Designing a minibinder for a Clostridium YopX family protein

This site on a YopX family protein from Clostridium poses a problem of mixed chemistry. Nonpolar side chains and tyrosine rings lie among lysines, arginines and glutamates, so a binder has to cover greasy surface without stranding charged groups away from water or a partner.

Target sequence: MKAKDFTLKVVNEIEDNNFEILNFKPYMSYESFIGCILGGAEILRPTGITDVGGDMIYENYIIEVEELIGDKRKYKCIVQYNDSKARFEAKEIRKDMKYIHVFEILNSLCKLKIIGNIYQNPKLLK

Starting minibinder, 94 residues: SALERTIRSPERPPSTEEAIEYLKGLGLYYLEAARSDDEEIRQVADDHSPALLAAIRALKSGSATPEQAVEAVKEEFARFIDRAEAVLERRKRQ

Computed backbone of the complex, before any changes:
């Protein structure tokens, strides 16, 4: 695992419901990182898997999934970490929100594209 | 209907590309089962999908031959299908 794969995404709320996503790299000062943590900033875990554009997919990102064989369906998912099973999952954004996929299976079978995140793109959840 | 799509293995030893395509075809059954309205069917898919992941990883790392990867999944996939069909049969008898 390379140092660039440890870039943390820190969710910083600028004002009510207005978020920015900050990149926090290993060579940055601890003072900056501790300041974010003491301010209550949420830290997003990297999945270790990149999308079709080469960008790292993070926890709470919204992705478009395109199935490459079969019916070739396209749908949106929220990337989430399941603590009890110690794995990333992708929850389909649907009316009932009940379909949850193992993220690694989805990555193995489908083309993945980052389309946003739950903080800056809440309208994608509808 | 997700169980109607049975993927046949090649008659000869597969290439790496053929093995990946075969495993991806089996993966469609797991994806479809994960979208079932029946929670027990969704659980069966979750119980059996780790073997598919392990085979894909082994192919990508070169730690398994295409034949080994396909054979490792075939038996597990048969058990997945048997369990899923058993659930469906129980629902029909009610």
């Amino acid at each position: 695992m390379k140092a660039k794969d440890f870039t943390l995404k820190v969710v910083n709320e600028i004002e009510d419901n207005n978020f920015e996503i900050l990149n926090f790299k290993p060579y940055m000062s601890y003072e900056s990182f501790i300041g974010c943590i003491l301010g209550g900033a949420e830290i997003l875990r990297p999945t270790g898997i990149t999308d079709v554009g080469g960008d790292m997919i993070y926890e709470n990102y919204i992705i478009e999934v395109e199935e490459l064989i079969g019916d070739k369906r396209k749908y949106k998912c929220i990337v989430q970490y399941n603590d009890s099973k110690a794995r990333f999952e992708a929850k389909e954004i649907r009316k009932d929100m009940k379909y949850i996929h193992v993220f690694e299976i989805l990555n193995s079978l489908c083309k993945l594209k980052i389309i946003g995140n739950i903080y800056q793109n809440p309208k994608l959840l509808k | 209907s997700a169980l109607e799509r049975t993927i046949r293995s090649p008659e000869r030893p597969p290439s790496t590309e053929e093995a990946i395509e075969y495993l991806k075809g089996l993966g469609l059954y797991y994806l479809e089962a994960a979208r079932s309205d029946d929670e027990e069917i969704r659980q069966v898919a979750d119980d059996h999908s780790p073997a598919l992941l392990a085979a894909i990883r082994a192919l990508k790392s070169g730690s398994a031959t295409p034949e080994q990867a396909v054979e490792a999944v075939k038996e597990e996939f048969a058990r997945f299908i048997d369990r899923a069909e058993a659930v469906l049969e129980r629902r029909k008898r009610q």

All structures here are computed rather than measured, as is every verdict on whether binding rises, falls or holds. Each mutant is made from the best design so far, called the template, and is compared with it. Substitutions are always in the binder.

1. Do R5G and R42M together improve binding to the target? Prediction: No, they are roughly neutral. Binder R5, in a loop, has no lasting target contact, while R42 in helix 2 sits near the like charge of target K98. Methionine would remove that repulsion, but the mutant cannot be placed reliably on the target, so its contacts are unknown. The starting design remains the template.

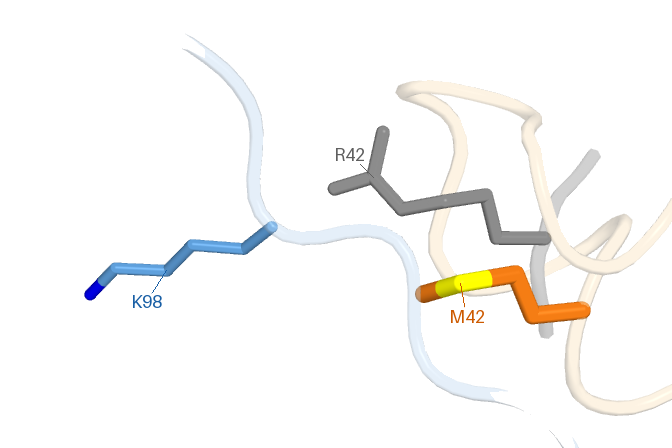
R42M beside target K98, with the old side chain in gray, the new one in orange and the target residue in blue. Dashes in these pictures mark polar contacts in a single prediction; the discussion ignores those that don't recur across predictions.

2. Does pairing E32F with R35E hurt or help binding? Prediction: It hurts. In helix 1 of the template, E32 forms a salt bridge with target R73. Binder R35 pairs with target E92, lies against R73, Y99 and H101, and makes a backbone hydrogen bond to Y99, despite the nearby positive charges of target R73 and R94. The mutant has no dependable bound model and is dropped. Losing the salt bridges could explain this, though neither substitution is isolated.

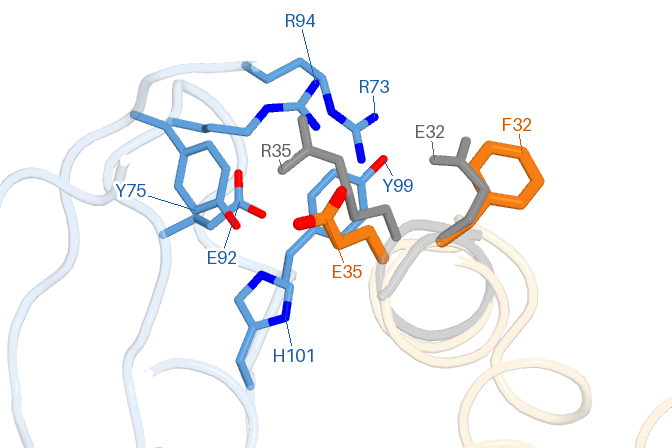
R35E and E32F, laid onto the template's pose, with target R73, Y75, E92, R94, Y99 and H101.

3. Do S9A and Y29F make this a weaker binder? Prediction: No, a much stronger one. Each removes a hydroxyl, one in a loop and one in helix 1, and neither position steadily touches the target before or after. Elsewhere, binder R35 gains packing against target Y75, and binder R42 meets target Y99 and hydrogen-bonds to the backbone of target K98. Binder S49 leaves target I105. The benefit seems indirect, perhaps a change in how the helices are seated. Both substitutions enter the template.

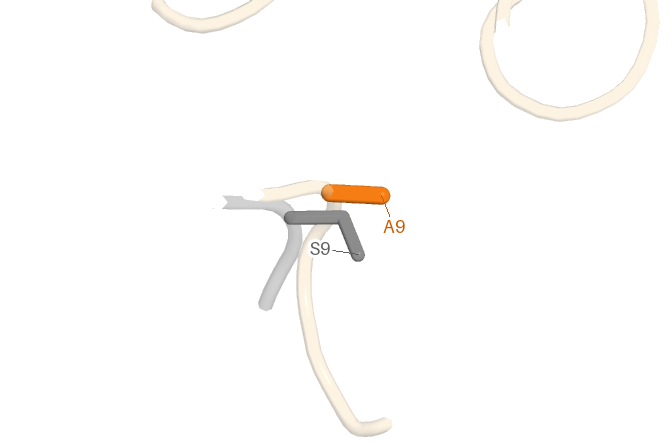
S9A, with the old binder laid onto the new pose and no target residue close enough to draw.

4. Does P10L improve binding to the target? Prediction: No, it makes binding far worse. This loop proline has no regular target partner and the mutant's placement is uncertain, so contacts do not explain the loss. The template keeps P10.

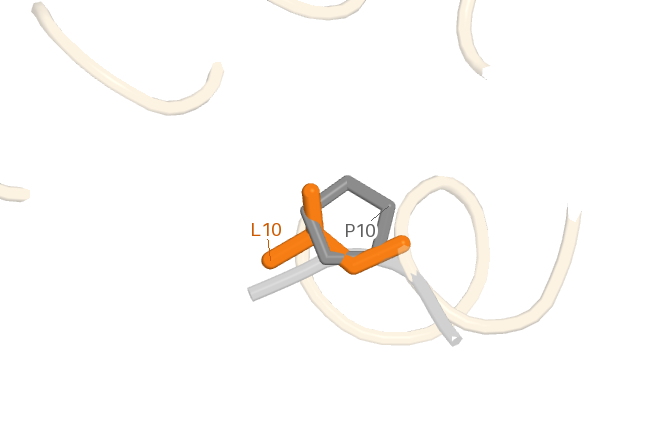
P10L, laid onto the template's pose, with no target residue in range.

5. Does L53Y hurt or help binding? Prediction: It hurts badly. Binder L53, in helix 2, rests against target V102 and E104. No reliable arrangement emerges with tyrosine, whose large ring and polar tip may not fit the space that leucine fills. Leucine stays.

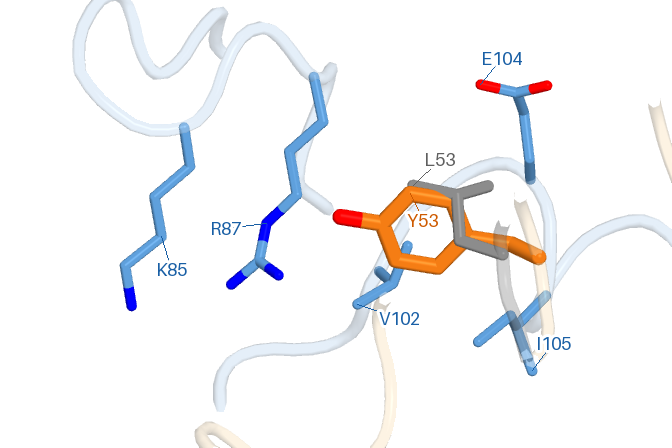
L53Y, laid onto the template's pose, with target K85, R87, V102, E104 and I105.

6. Do E11R and A51L make this a weaker binder? Prediction: Yes, far weaker. One reverses a loop charge and the other adds bulk to helix 2. Neither original residue holds a target contact, and the mutant has no trustworthy bound model, leaving the cause unexplained. Neither is kept.

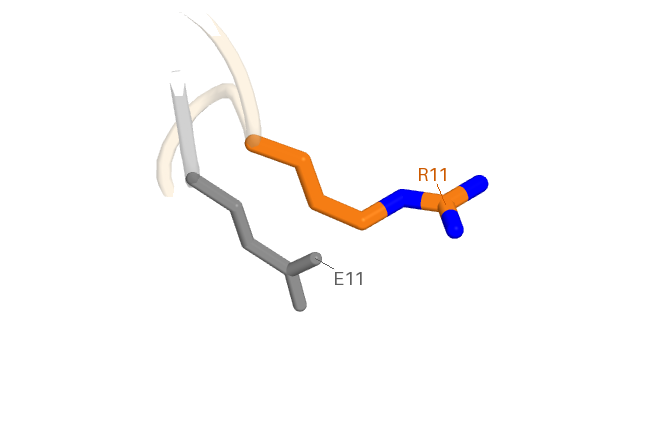
E11R, laid onto the template's pose, with no target residue near enough to show.

7. Do D37N and R57L improve binding to the target? Prediction: No, they make it far worse. Binder D37, in a loop, forms a salt bridge with target K98 and a hydrogen bond with target Y99, and neutral asparagine keeps only the hydrogen bond. In helix 2, R57L gives up both packing and a salt bridge with target E104. Binder R42 also loses its hydrogen bond to the target backbone. Lost charge pairing is a plausible cause, but the two effects cannot be separated here. The template stands.

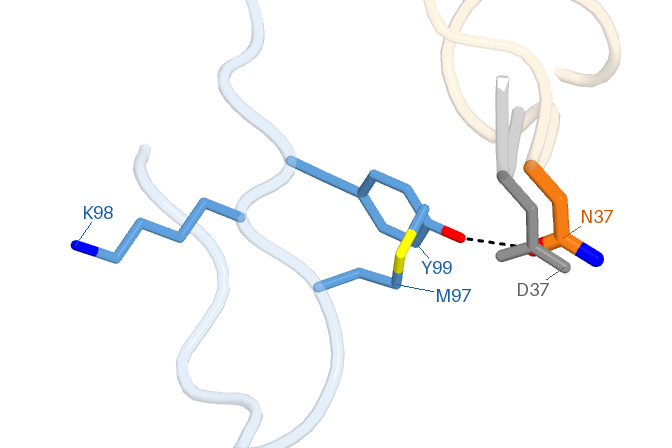
D37N with target M97, K98 and Y99.

8. Does combining S36L with L53I hurt or help binding? Prediction: It hurts greatly. Binder S36, in a loop, only grazes target Y99, and leucine there finds no steady partner. Isoleucine at binder position 53 lies against target E104 and I105 instead of V102 and E104. Binder R35 gains polar contacts with target E67 and Y75, while binder D37 loses its hydrogen bond to target Y99. Branching nearer the backbone may shift the fit, although S36L could also be responsible. Both are discarded.

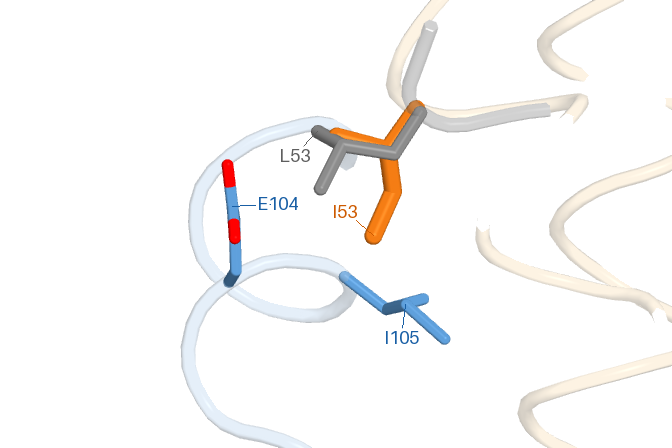
L53I with target E104 and I105, the old binder laid onto the new pose.

9. Do K24E and E32L make this a weaker binder? Prediction: Yes, much weaker. In helix 1, binder K24 leans on target L109, and binder E32 pairs with target R73 while lying near the like charge of target E67. The mutant reverses one charge, removes the other and settles into no clear position. Either change might upset this face of the helix, and the template is unchanged.

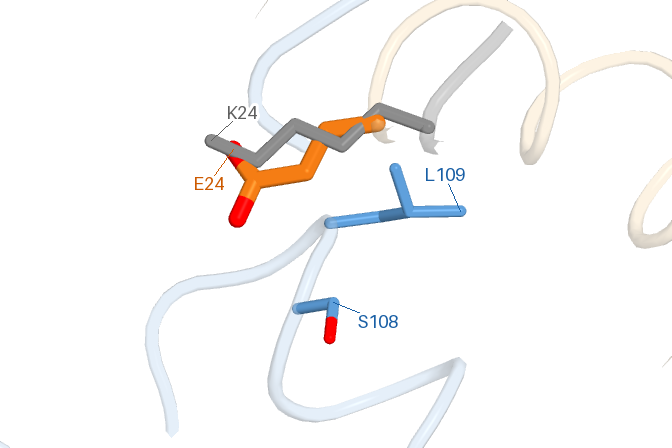
K24E with target S108 and L109.

10. Does R57N improve binding to the target? Prediction: No, it is roughly neutral. The short asparagine loses arginine's packing and salt bridge with target E104, and binder L53 leaves target V102. Perhaps in compensation, binder L31 reaches target I69 and binder K60 hydrogen-bonds to target S108. The bridge thus looks dispensable, which casts suspicion on D37N in mutant 7, though leucine at position 57 may carry its own cost. R57 is retained.

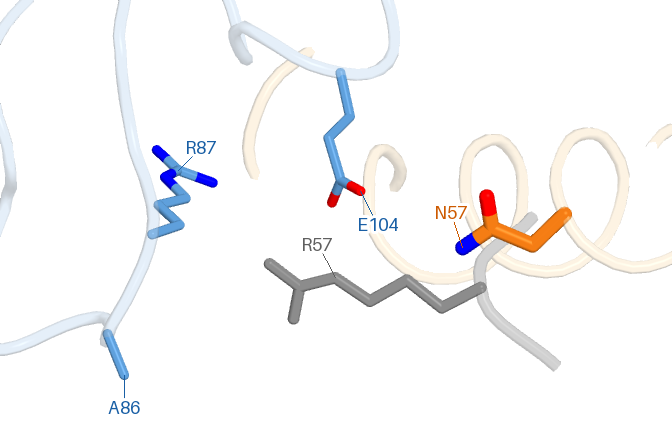
R57N with target A86, R87 and E104.

11. Does L53M hurt or help binding? Prediction: It hurts severely. Leucine's contacts with target V102 and E104 give way to a complex that cannot be modelled with confidence. Methionine is also nonpolar, but longer and more flexible. Taken with the tyrosine and isoleucine mutants, this suggests that the position depends on leucine's particular shape, which the template keeps.

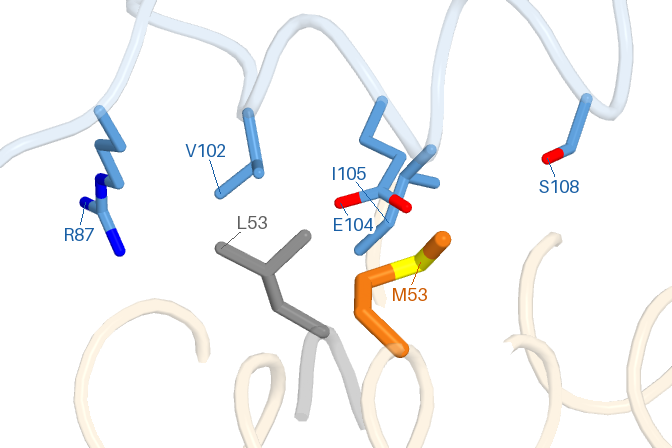
L53M with target R87, V102, E104, I105 and S108.

12. Does A34L make this a weaker binder? Prediction: Yes, far weaker. Binder A34, in helix 1, lightly brushes target Y99, I100 and H101. Such light contact can look like a gap to fill, but the leucine mutant finds no convincing placement, possibly because there is room for little more than a methyl group. Alanine stays.

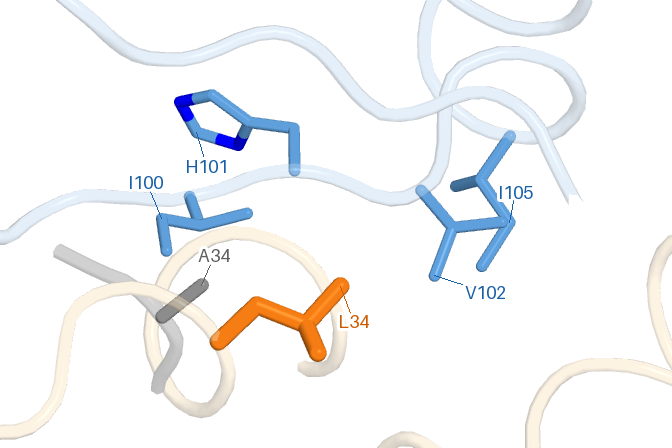
A34L with target I100, H101, V102 and I105.

13. Do A33G and R79K improve binding to the target? Prediction: Yes. Neither binder position, 33 in helix 1 or 79 in helix 3, engages the target consistently before or after. Binder L31 gains a nonpolar contact with target I69, while binder L53 parts from target V102. The same shifts accompany neutral mutant 10, so they do not explain the gain by themselves. Both substitutions join the template.

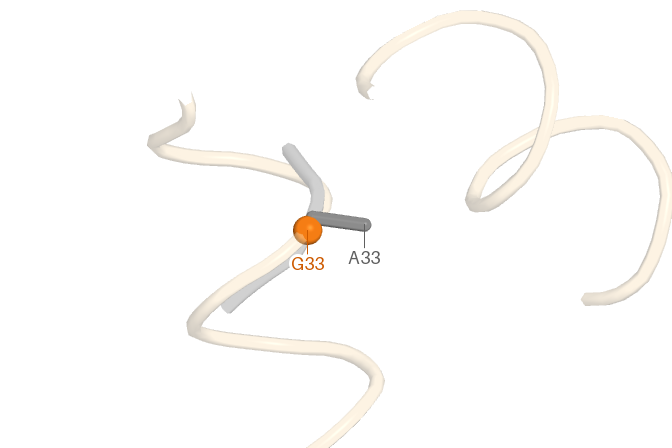
A33G, with no target residue close enough to draw.

14. Does P10L hurt or help binding in this template? Prediction: It hurts. Neither proline nor leucine holds on to the target, but binder Y30 loses its hydrogen bond to the backbone of target V102 and its packing against target I105. Binder L31 leaves target I69, and binder E32 approaches the like charge of target E67. Although binder L53 regains target V102, the loop change appears to loosen helix 1 from a distance. It is not adopted.

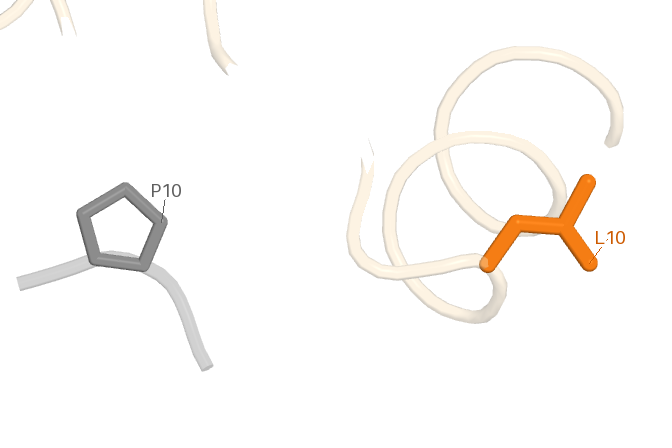
P10L, with the old binder laid onto the new pose and no target residue in range.

15. Does H48S make this a weaker binder? Prediction: No, a stronger one. This helix 2 position has no persistent target contact with either side chain. Binder R35 gains packing against target Y99, and binder K60 hydrogen-bonds to target S108. Meanwhile binder E32 loses its salt bridge to target R73, and binder R57 its packing against target E104. The smaller residue may let the helices settle differently. H48S is carried forward.

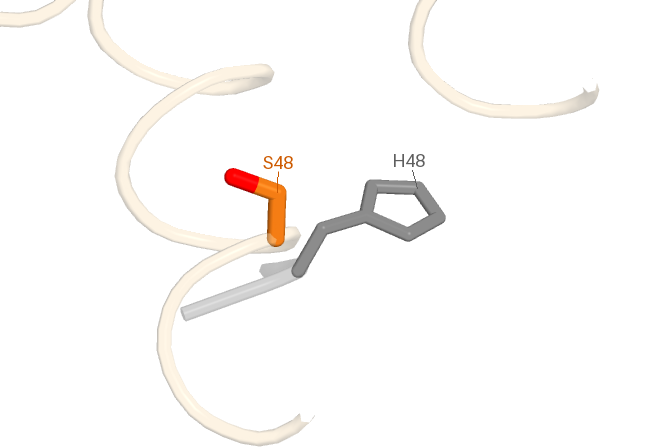
H48S, with no target residue near enough to show.

16. Does P10L improve binding now that H48S is present? Prediction: No, it is roughly neutral. The position still lacks a steady target partner, and the other contacts hold. A substitution that is costly in earlier templates is tolerated here, so its effect seems to depend on the rest of the binder. Proline remains.

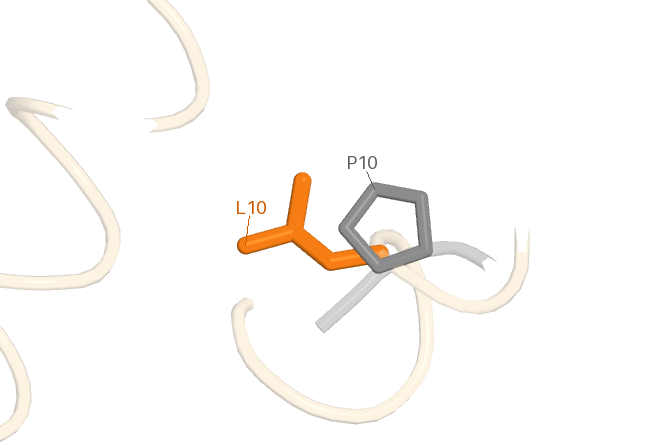
P10L, with no target residue within drawing distance.

17. Does pairing L28M with R42F hurt or help binding? Prediction: It hurts. Methionine in helix 1 preserves leucine's contacts with target I69 and G70. Binder R42 lies along target K98 and Y99, whereas phenylalanine only skims target I100. Binder A34 and D37 gain some packing, but D37 also nears the like charge of target D96. The lost arginine contacts are a possible cause, though R42M is tolerated in mutant 1 and L28M may contribute. Neither substitution is kept.

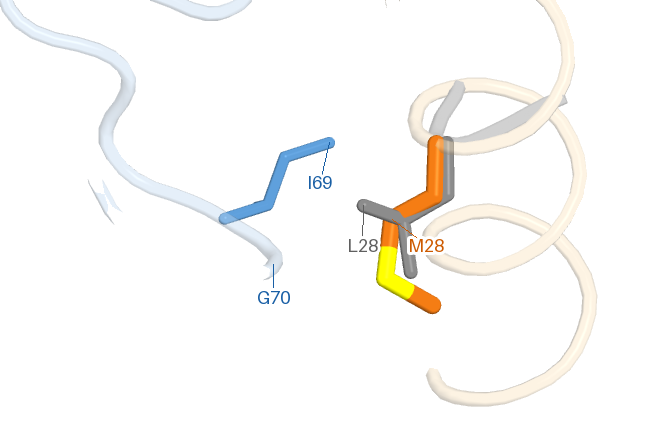
L28M with target I69 and G70.

18. Do K24R and K60T make this a weaker binder? Prediction: No, binding is about unchanged. Arginine in helix 1 turns a glancing contact with target I69 into fuller packing, while threonine in helix 2 loses lysine's hydrogen bond to target S108. The effects may cancel, or both may be small. The template stays as it is.

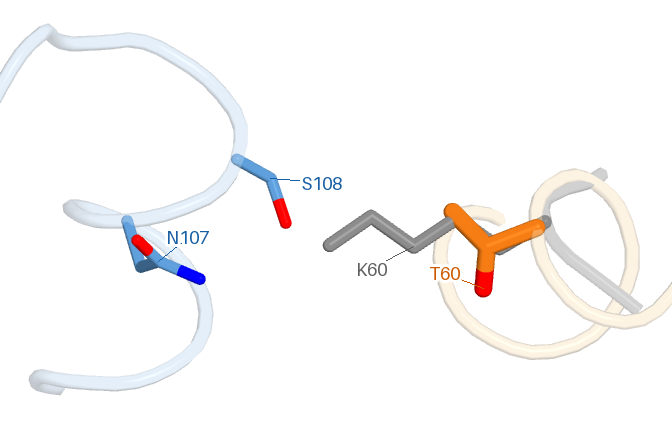
K60T with target N107 and S108.

19. Do L31V and I56E improve binding to the target? Prediction: No, they make it far worse. Binder L31, in helix 1, nestles against target E67, I69 and L109, but the shorter valine only just reaches target E67, R73, H101 and L109. Binder I56, in helix 2, covers target I105 and S108, whereas glutamate offers just a hydrogen bond to S108. Binder L28 also slips off target I69, and binder R35 off target Y75. Lost nonpolar packing probably drives the decline, with each substitution's share unknown. Both are rejected.

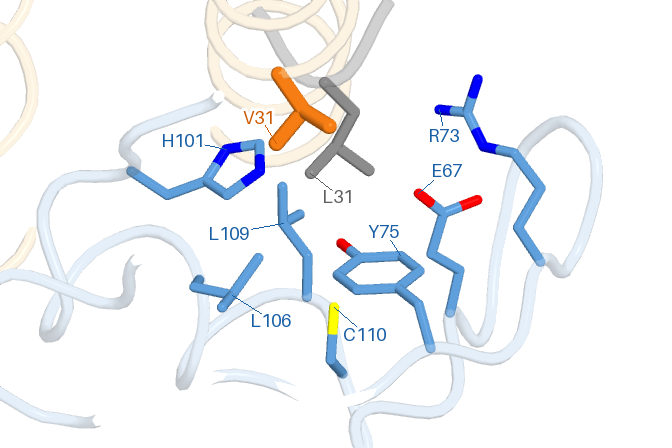
L31V with target E67, R73, Y75, H101, L106, L109 and C110.

The best design overall is mutant 15, which carries S9A, Y29F, A33G, H48S and R79K. It is predicted to bind far better than the starting design, and its interface is modelled with confidence.

Final sequence: SALERTIRAPERPPSTEEAIEYLKGLGLFYLEGARSDDEEIRQVADDSSPALLAAIRALKSGSATPEQAVEAVKEEFAKFIDRAEAVLERRKRQ

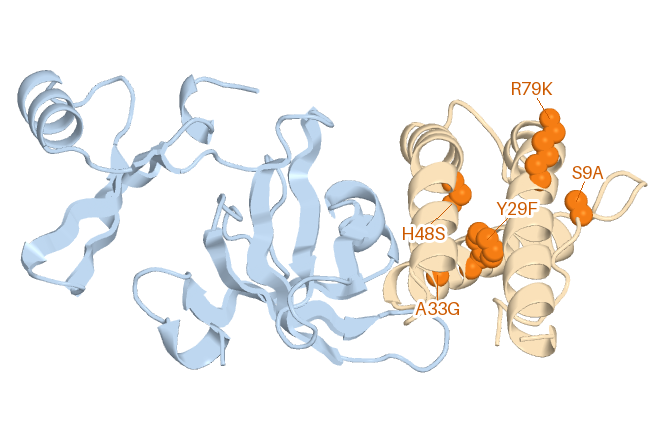
The whole final complex, with the target in pale blue, the binder in pale orange and the side chains that differ from the start as orange spheres.

For this target, the predictions favor closely fitted aliphatic side chains on the first two helices. Binder L28 and L31 between them cover target I69, G70 and L109, while binder L52, L53 and I56 gather around target I105. The evidence is clearest for leucine at binder position 53 and a small residue at 34.

Around this patch, the favored model places binder R35 against target Y75, Y99 and H101, paired with target E92. Binder Y30 hydrogen-bonds to the backbone of target V102, binder D37 and R42 engage target Y99, and binder D46 pairs with target K85 and R87, although Y30 and D46 are untested by substitution. Binder R57 and K60 appear more replaceable.

The predictions argue against reshaping binder L53 or enlarging A34. Less directly, because these changes come in pairs, they also disfavor shortening L31, charging I56, reversing the charge of K24 or R35, and neutralizing D37. Every predicted gain comes from substitutions at positions without steady target contact, so the favored approach is to preserve the central contacting side chains and adjust the scaffold around them, checking each change in its own template.